Designing an antibody Fv against a Lachnospiraceae protein

The target is an immunoglobulin-like domain-containing protein from Lachnospiraceae, possibly a single domain of it. The site spans several strands and adjoining loops, mixing aromatic and charged side chains.

Target sequence: MKHLSFLIENTSDKEYRYSPNYFEIEAEQSGTWYQLKQLDDPSKSNEKDCFINPNERLTLEIDVKSFYGELPAGHYRLIKQFAFFESERDWDYDTYNLSCEFTIR

Starting design: VH: EVQLLESGGRLVQPGGSLTLSCAASGFTFSSYNMSWLRQAPGKGLEWVSGIGDDGSRKYYAASVKGRFTISRDNSKNTLYLQMNSLTADDTAVYYCAKNLYIGPFIWLFDYWGQGTLVTVSS VL: DIQMTQSPSTLSASVGDRVNITCRASQSIFSFLAWYQQKPGKAPKFLMYKASTLHTGVPSRFSGSGSGTEFTLTISSLQPDDFATYYCQHYVNIPVTFGQGTKVEIK

A model of the two together, with the target as the first chain:
């Protein structure tokens, strides 16, 4: 699996921020989720924050092969972090981690 | 070698004010988020405040919000914590910590200073 | 805020013992969990993150497991240098919070 596409819909009245290349993938084995290690260190990327506006839909393309290599057949979930800032001068923010399951055959 | 050296901890009266400093070396200070954490005597660890790498985003635990102000001077490789309206509950060793850079909203502390003691007592 | 609860609070063990320390989160934190070691009078030392990824220089006798709400730090064969207090920390959102600590004492 080289790329995965995920549809993201913001059904709220709030603007959320995210980094395109920050995500985690976990594998399921016997009802338990295990973290997969990434091949590169994407945390060193100086990516700009992206935004998803209220009621906006977008498709995120995830380059699974570049970050994890060839994943074997199995059951997985993607975890993606989003943040809401009350104002541009935020001294406080909320983060939300959403997951989406997928299967490789 | 990453080094963090806190200073400014002392005895203060309730209602008083104090500024802590942390001198950083051994890494590119301006590329990393920084935090203050504290540990009351005989107690566990508490995250107090964090600041983004350019100093524009600042974060506070609820217990200190409105009383404490975090700041940084990237030209001097120095982190600050201004503490106002101090109470006995603020008595602790205060640690300066470097954030591990693994994501935009991640707060992990891979290097810590040795701490500076703040005592708030009559 | 997410509450982190460690068990046991204190553990007596001998050199060579296998030691397990449990950390429980009040809600799912996925695998966003870190462990720290602290010796008396010293600053905490970062051990691992992502529940099981060892920080550079941490001995391989340390291992971590868990996801969701239940996590375990294991020391496979306790060494004299390992007598310390261990803290878990979640980092799924702010404020990040720590467990109350588990003190590993010599038996």
């Amino acid at each position: 699996m080289k790329h995965l596409s995920f549809l993201i819909e913001n059904t709220s009245d709030k603007e959320y921020r995210y980094s395109p290349n920050y995500f985690e993938i976990e594998a399921e084995q016997s009802g338990t989720w295990y973290q997969l290690k990434q091949l590169d260190d994407p945390s060193k990327s100086n990516e700009k924050d992206c935004f998803i506006n209220p009621n906006e839909r977008l498709t995120l393309e995830i380059d699974v092969k570049s970050f994890y290599g060839e994943l074997p057949a199995g059951h997985y979930r993607l975890i993606k972090q989003f943040a809401f800032f009350e104002s541009e001068r935020d001294w406080d923010y909320d983060t939300y981690n959403l997951s989406c399951e997928f299967t490789i055959r | 070698e990453v080094q963090l050296l806190e200073s400014g901890g002392r005895l203060v009266q309730p209602g008083g004010s104090l500024t802590l400093s942390c001198a950083a070396s051994g890494f590119t200070f301006s590329s990393y988020n920084m935090s203050w954490l504290r540990q009351a005597p005989g107690k566990g660890l508490e995250w107090v405040s964090g600041i983004g790498d350019d100093g524009s985003r600042k974060y506070y635990a609820a217990s200190v919000k409105g009383r404490f102000t975090i700041s940084r001077d990237n030209s001097k490789n120095t982190l600050y914590l201004q503490m106002n309206s101090l109470t006995a509950d603020d008595t602790a060793v205060y640690y300066c910590a470097k954030n591990l850079y693994i994501g935009p909203f991640i707060w992990l502390f891979d290097y810590w200073g040795q701490g500076t003691l703040v005592t708030v007592s009559s | 805020d997410i509450q982190m609860t460690q068990s046991p609070s204190t553990l007596s063990a001998s050199v060579g013992d296998r030691v397990n320390i449990t950390c429980r989160a009040s809600q799912s934190i996925f695998s966003f969990l870190a462990w720290y070691q602290q010796k008396p009078g010293k600053a905490p030392k970062f051990l691992m993150y992502k529940a099981s990824t060892l920080h550079t220089g941490v001995p391989s006798r340390f291992s971590g497991s868990g996801s969701g709400t239940e996590f375990t730090l294991t020391i496979s064969s306790l060494q004299p240098d390992d007598f310390a207090t261990y803290y878990c920390q979640h980092y799924v959102n702010i404020p990040v919070t720590f467990g109350q600590g588990t003190k590993v004492e010599i038996k």

All structures and binding outcomes here are computed, not measured. Numbering runs sequentially along each chain, and residues without a heavy-chain or light-chain label are the target's. Each mutant is made from, and compared with, the best so far: the working design.

1. Is binding predicted to improve with heavy-chain Ile102 to Leu, in CDR-H3? Result: No, it worsens. The isoleucine only grazes Tyr22, and the mutant cannot be placed reliably, so contacts offer no explanation.

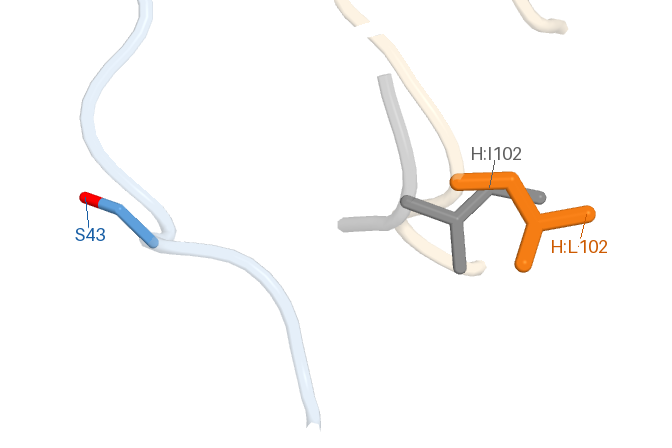
Heavy-chain Ile102 to Leu near Ser43, with old side chains gray, new ones orange and target residues blue. Throughout, dashed lines are the polar contacts of just the one model drawn; the text follows the consensus of the predictions, so the two can differ.

2. Where do predictions place light-chain Lys50 to Gln (CDR-L2) with Val92 to Phe (CDR-L3)? Result: Ahead of the working design. Glutamine trades a salt bridge to Glu24 for a hydrogen bond. Phenylalanine keeps valine's packing and backbone hydrogen bond with Asn97 but loses the bond to Thr95. These contacts do not clearly explain the gain. Both mutations carry forward.

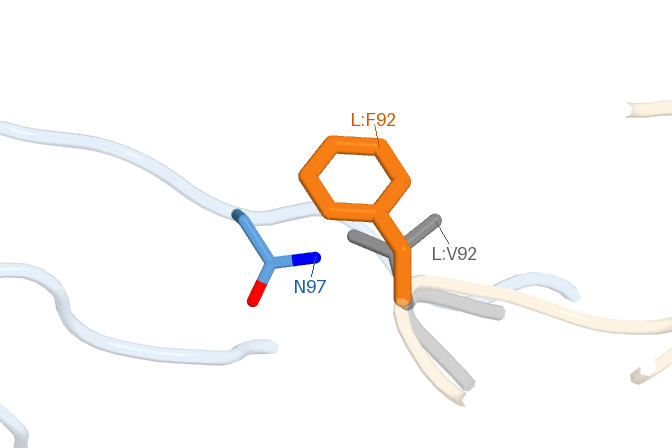
Light-chain Val92 to Phe, with Asn97.

3. Should heavy-chain Ile106 to Val (CDR-H3), with light-chain Gln50 to Lys and Phe92 to Asn, bind worse? Result: No, it is predicted to bind better. Valine still rests against Tyr22, and lysine restores the Glu24 salt bridge. Asparagine keeps the backbone bond to Asn97 and replaces packing with a side-chain hydrogen bond. Polar pairing may help, though no mutation is isolated. All three are kept.

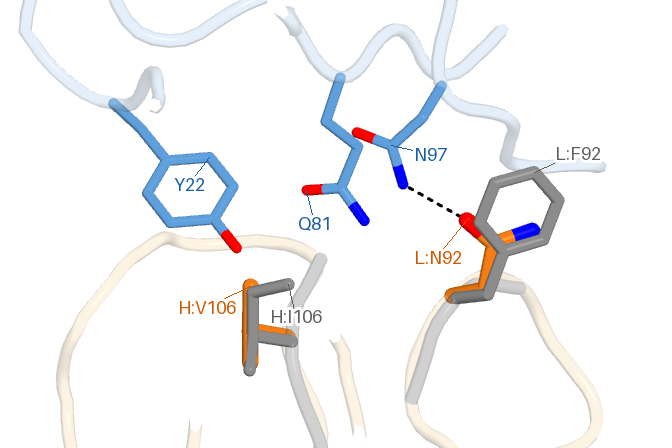
Light-chain Phe92 to Asn and heavy-chain Ile106 to Val, with Tyr22, Gln81 and Asn97.

4. Does modelled binding improve with heavy-chain Lys58 to Phe (CDR-H2), plus light-chain Phe30 to Asp (CDR-L1) and Asn92 to His? Result: No, it is far worse, with no dependable pose. The original residues meet Trp91, the Arg77/Ile79/Asn97/Ser99 patch and Asn97, respectively. Replacing a well-packed ring with a small charged group is a plausible cause, but any of the three could contribute.

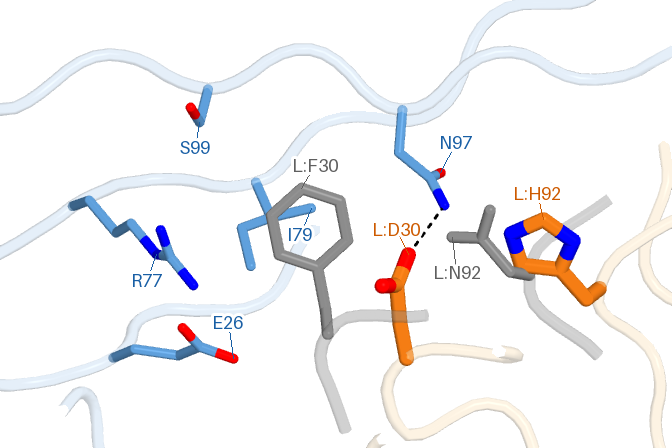
Light-chain Phe30 to Asp and Asn92 to His, with Arg77, Ile79, Asn97 and Ser99.

5. Where does heavy-chain Pro104 to Tyr, in CDR-H3, stand in predicted binding? Result: Ahead. Proline leans on Ser19, whereas tyrosine hydrogen-bonds to it through the backbone and reaches Asp49. Heavy-chain Lys58 also gains a backbone bond with Asp90. A freed backbone NH and a longer side chain may both help. This becomes the working design.

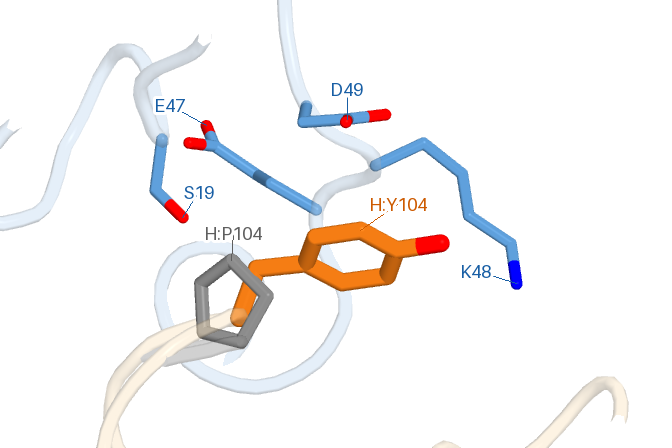
Heavy-chain Pro104 to Tyr, with Ser19, Glu47, Lys48 and Asp49.

6. Is heavy-chain Lys58 to Leu, with light-chain Ser52 to Asn (CDR-L2), expected to bind worse? Result: No, about the same. Leucine gives up lysine's salt bridge, backbone bond and packing with Asp90, and settles against Trp91, perhaps compensating. Light-chain position 52 only brushes Gln35 either way. Neither mutation is kept.

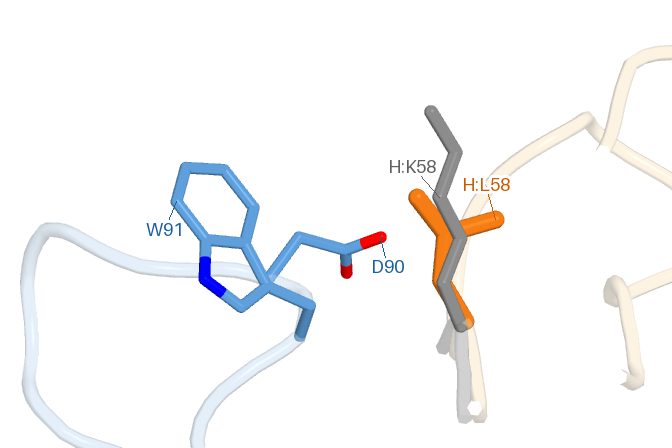
Heavy-chain Lys58 to Leu, with Asp90 and Trp91.

7. Does heavy-chain Lys58 to Thr give better predicted binding? Result: No, worse. Threonine also loses Asp90 but scarcely reaches Trp91 or Tyr93, and heavy-chain Arg57 loses its backbone bond to Tyr93. Taken with the leucine mutant, this suggests that reach matters more than charge here.

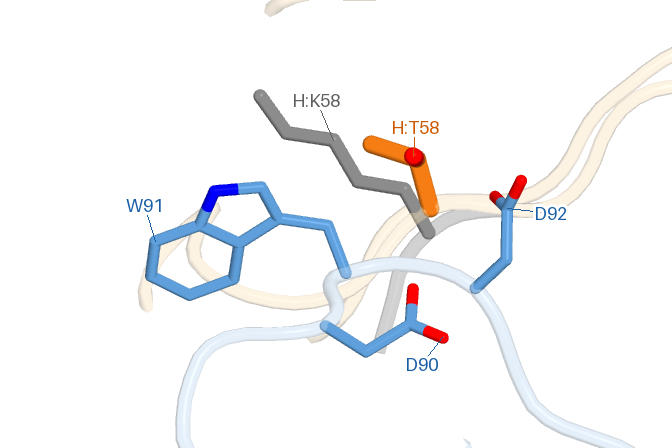
Heavy-chain Lys58 to Thr, with Asp90, Trp91 and Asp92.

8. How does the CDR-H3 pair, heavy-chain Tyr101 to Glu and Val106 to Thr, compare in the model? Result: Far behind. Tyrosine packs against Asn46 and hydrogen-bonds to the Glu47 backbone, while glutamate merely skims Ser43. Threonine nearly loses valine's contact with Tyr22. Both surfaces may prefer less polar partners.

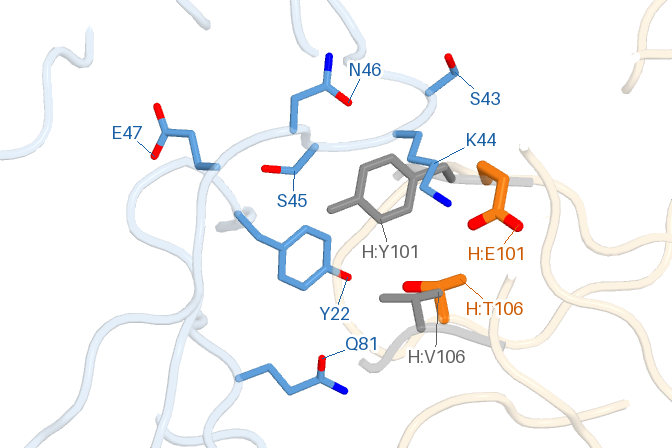
Heavy-chain Tyr101 to Glu and Val106 to Thr, with Tyr22, Ser43, Asn46 and Glu47.

9. Should light-chain Phe30 to Leu with Tyr91 to Arg (CDR-L3) weaken binding? Result: Yes, predicted binding is far worse, and the pose is uncertain. Leucine may cover the patch around Ile79 less well than a flat ring. Alternatively, since the tyrosine hardly contacts Tyr22, arginine may disturb the antibody's own packing.

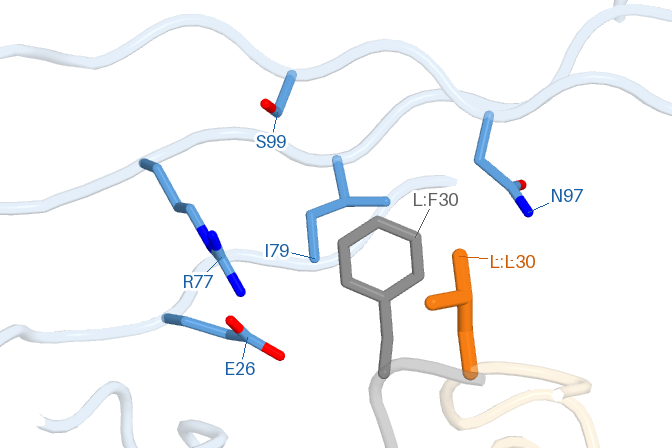
Light-chain Phe30 to Leu, with Arg77, Ile79, Asn97 and Ser99.

10. Is binding computed to improve with heavy-chain Val106 to Ala and light-chain Phe30 to Trp? Result: No, it is far worse. Alanine still touches Tyr22. Tryptophan retains Ile79 and Asn97 but loses Arg77 and Ser99, and the pose shifts. The larger ring may fit poorly, although its effect cannot be separated from alanine's.

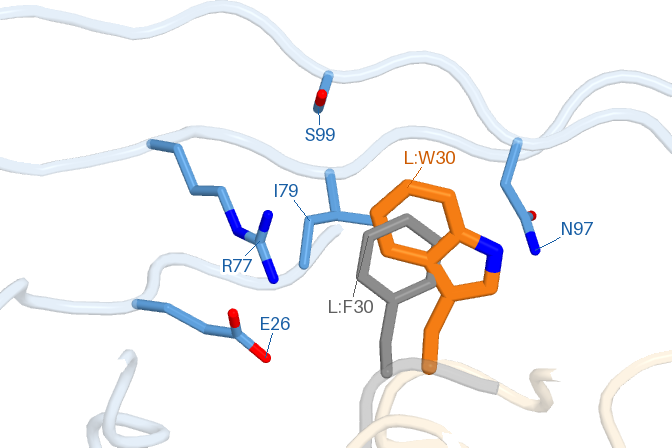
Light-chain Phe30 to Trp, with Arg77, Ile79, Asn97 and Ser99.

11. Where do predictions put heavy-chain Tyr101 to Phe and Gly103 to Val (CDR-H3), with light-chain Phe32 to Gln (CDR-L1)? Result: Far behind. Without its hydroxyl, the heavy-chain ring leaves Asn46 and Glu47 for Ser43. Valine presses on Ser19, which glycine barely approaches. Glutamine exchanges packing on Glu24, Ile79 and Asn97 for a hydrogen bond to Tyr22. The binder shifts, and any of these could be responsible.

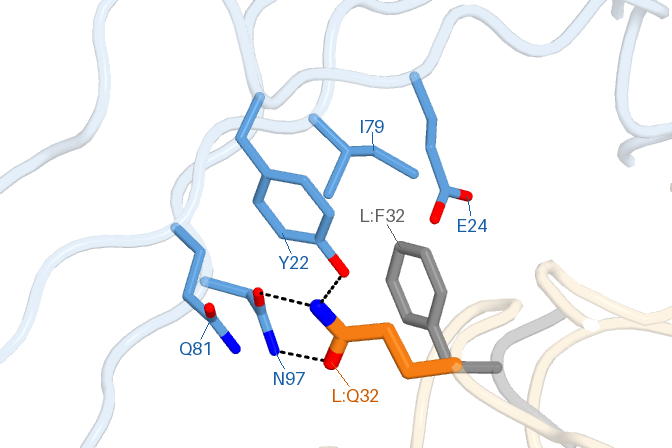
Light-chain Phe32 to Gln, with Tyr22, Glu24, Ile79 and Asn97.

12. Are light-chain Ser31 to Thr (CDR-L1) and Ile94 to Leu (CDR-L3) expected to bind worse together? Result: Yes, far worse. Serine hydrogen-bonds to Glu26, while isoleucine lies against Tyr93 and Asp94 and bonds to Thr95 through its backbone. Altered branching may matter, but the mutant has no trustworthy pose to show why.

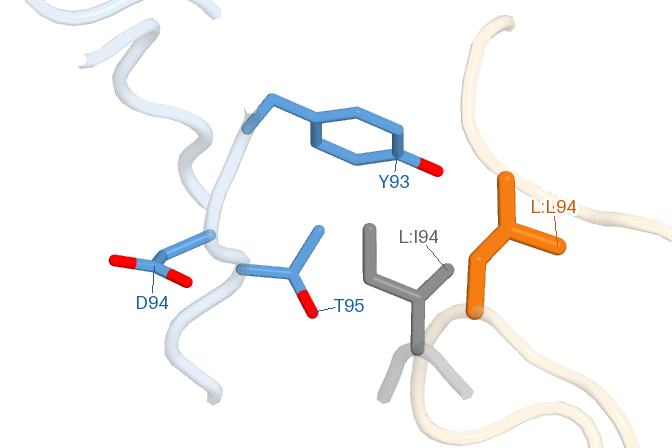
Light-chain Ile94 to Leu, with Tyr93, Asp94 and Thr95.

13. Does predicted binding improve with light-chain Phe32 to Arg and Asn92 to Leu? Result: No, it is far worse. Arginine forms a salt bridge with Glu24 and hydrogen bonds to Tyr22 and Asn97, but abandons Ile79. Leucine swaps the Asn97 bonds for backbone bonds to Gln81 and Thr95. The new polar contacts apparently cannot replace what is lost.

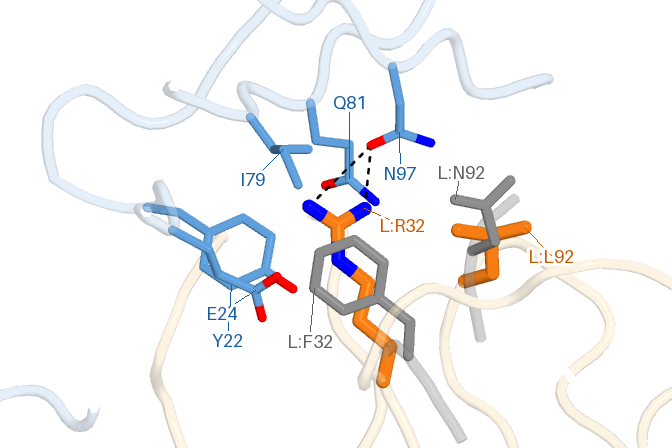
Light-chain Phe32 to Arg and Asn92 to Leu, with Tyr22, Glu24, Ile79, Gln81 and Asn97.

14. Where does heavy-chain Ile102 to Leu with light-chain Ser31 to Gly stand in the model? Result: Ahead. Leucine packs against Tyr22, as isoleucine now does, and glycine forfeits the Glu26 hydrogen bond. Heavy-chain Tyr104 gains packing and a hydrogen bond at Glu47, hinting at better seating. Leucine alone fares worse in the first mutant, so the gain may depend on glycine or on intervening mutations. Both are kept.

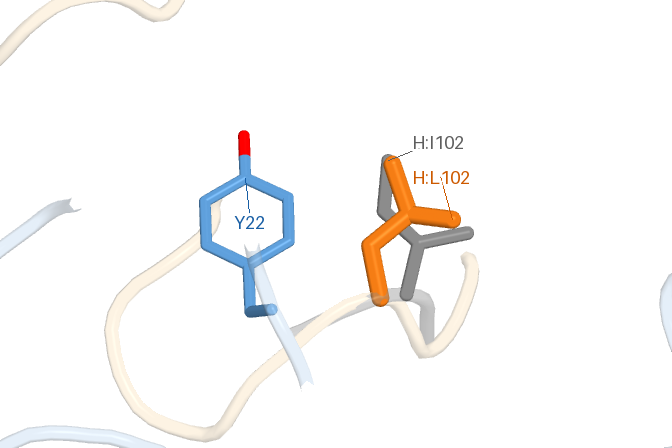
Heavy-chain Ile102 to Leu, with Tyr22.

15. Should heavy-chain Ser31 to Gln (CDR-H1) and Ser56 to Ala (CDR-H2), with light-chain Gly31 to Glu, bind worse? Result: Yes, far worse in the prediction. Glutamine makes closer contact with Asn46, while alanine loosens contact with Asp90. Glutamate, unlike glycine, packs on Glu24 and Gln35, bringing negative charge beside Glu24 and Glu26. Repulsion is a likely contributor.

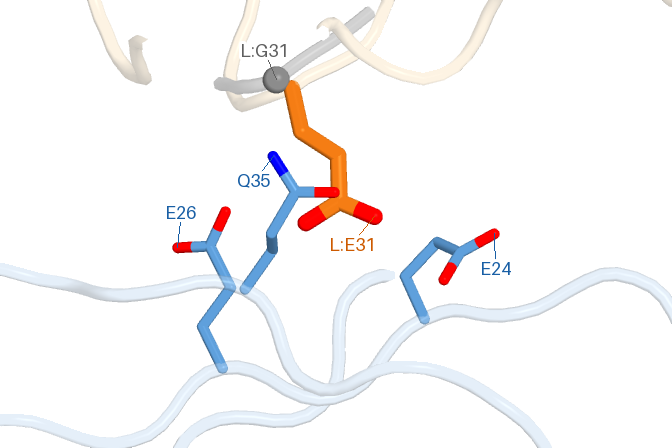
Light-chain Gly31 to Glu, with Glu24, Glu26 and Gln35.

The best design is mutant 14, predicted to bind far better than the start, with a confidently modelled interface. It carries heavy-chain Ile102 to Leu, Pro104 to Tyr and Ile106 to Val, plus light-chain Ser31 to Gly and Val92 to Asn.

Final design: VH: EVQLLESGGRLVQPGGSLTLSCAASGFTFSSYNMSWLRQAPGKGLEWVSGIGDDGSRKYYAASVKGRFTISRDNSKNTLYLQMNSLTADDTAVYYCAKNLYLGYFVWLFDYWGQGTLVTVSS VL: DIQMTQSPSTLSASVGDRVNITCRASQSIFGFLAWYQQKPGKAPKFLMYKASTLHTGVPSRFSGSGSGTEFTLTISSLQPDDFATYYCQHYNNIPVTFGQGTKVEIK

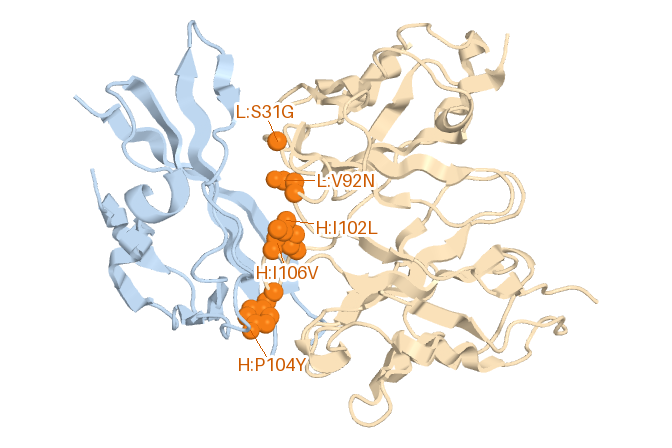
The final complex, target pale blue and binder pale orange, with side chains that differ from the start as orange spheres.

What does this target want? In CDR-H3, the predictions favor heavy-chain Tyr104 against Ser19 and the Glu47 to Asp49 loop, Tyr101 near Lys44, and aliphatic side chains at 102 and 106 against Tyr22. Heavy-chain Phe105, never mutated, covers Arg17, Ala83, Phe85, Tyr93 and Thr95. Heavy-chain position 58 appears to need enough reach for Asp90 or Trp91.

They also favor light-chain Phe30 and Phe32 over Ile79 and Asn97, Lys50 opposite Glu24, Asn92 bonded to Asn97, Ile94 against Tyr93, and a small residue at 31. They argue against replacing either light-chain phenylalanine, putting polar groups at heavy-chain 106, or adding negative charge beside Glu24 and Glu26, though these warnings all come from mutants with several mutations.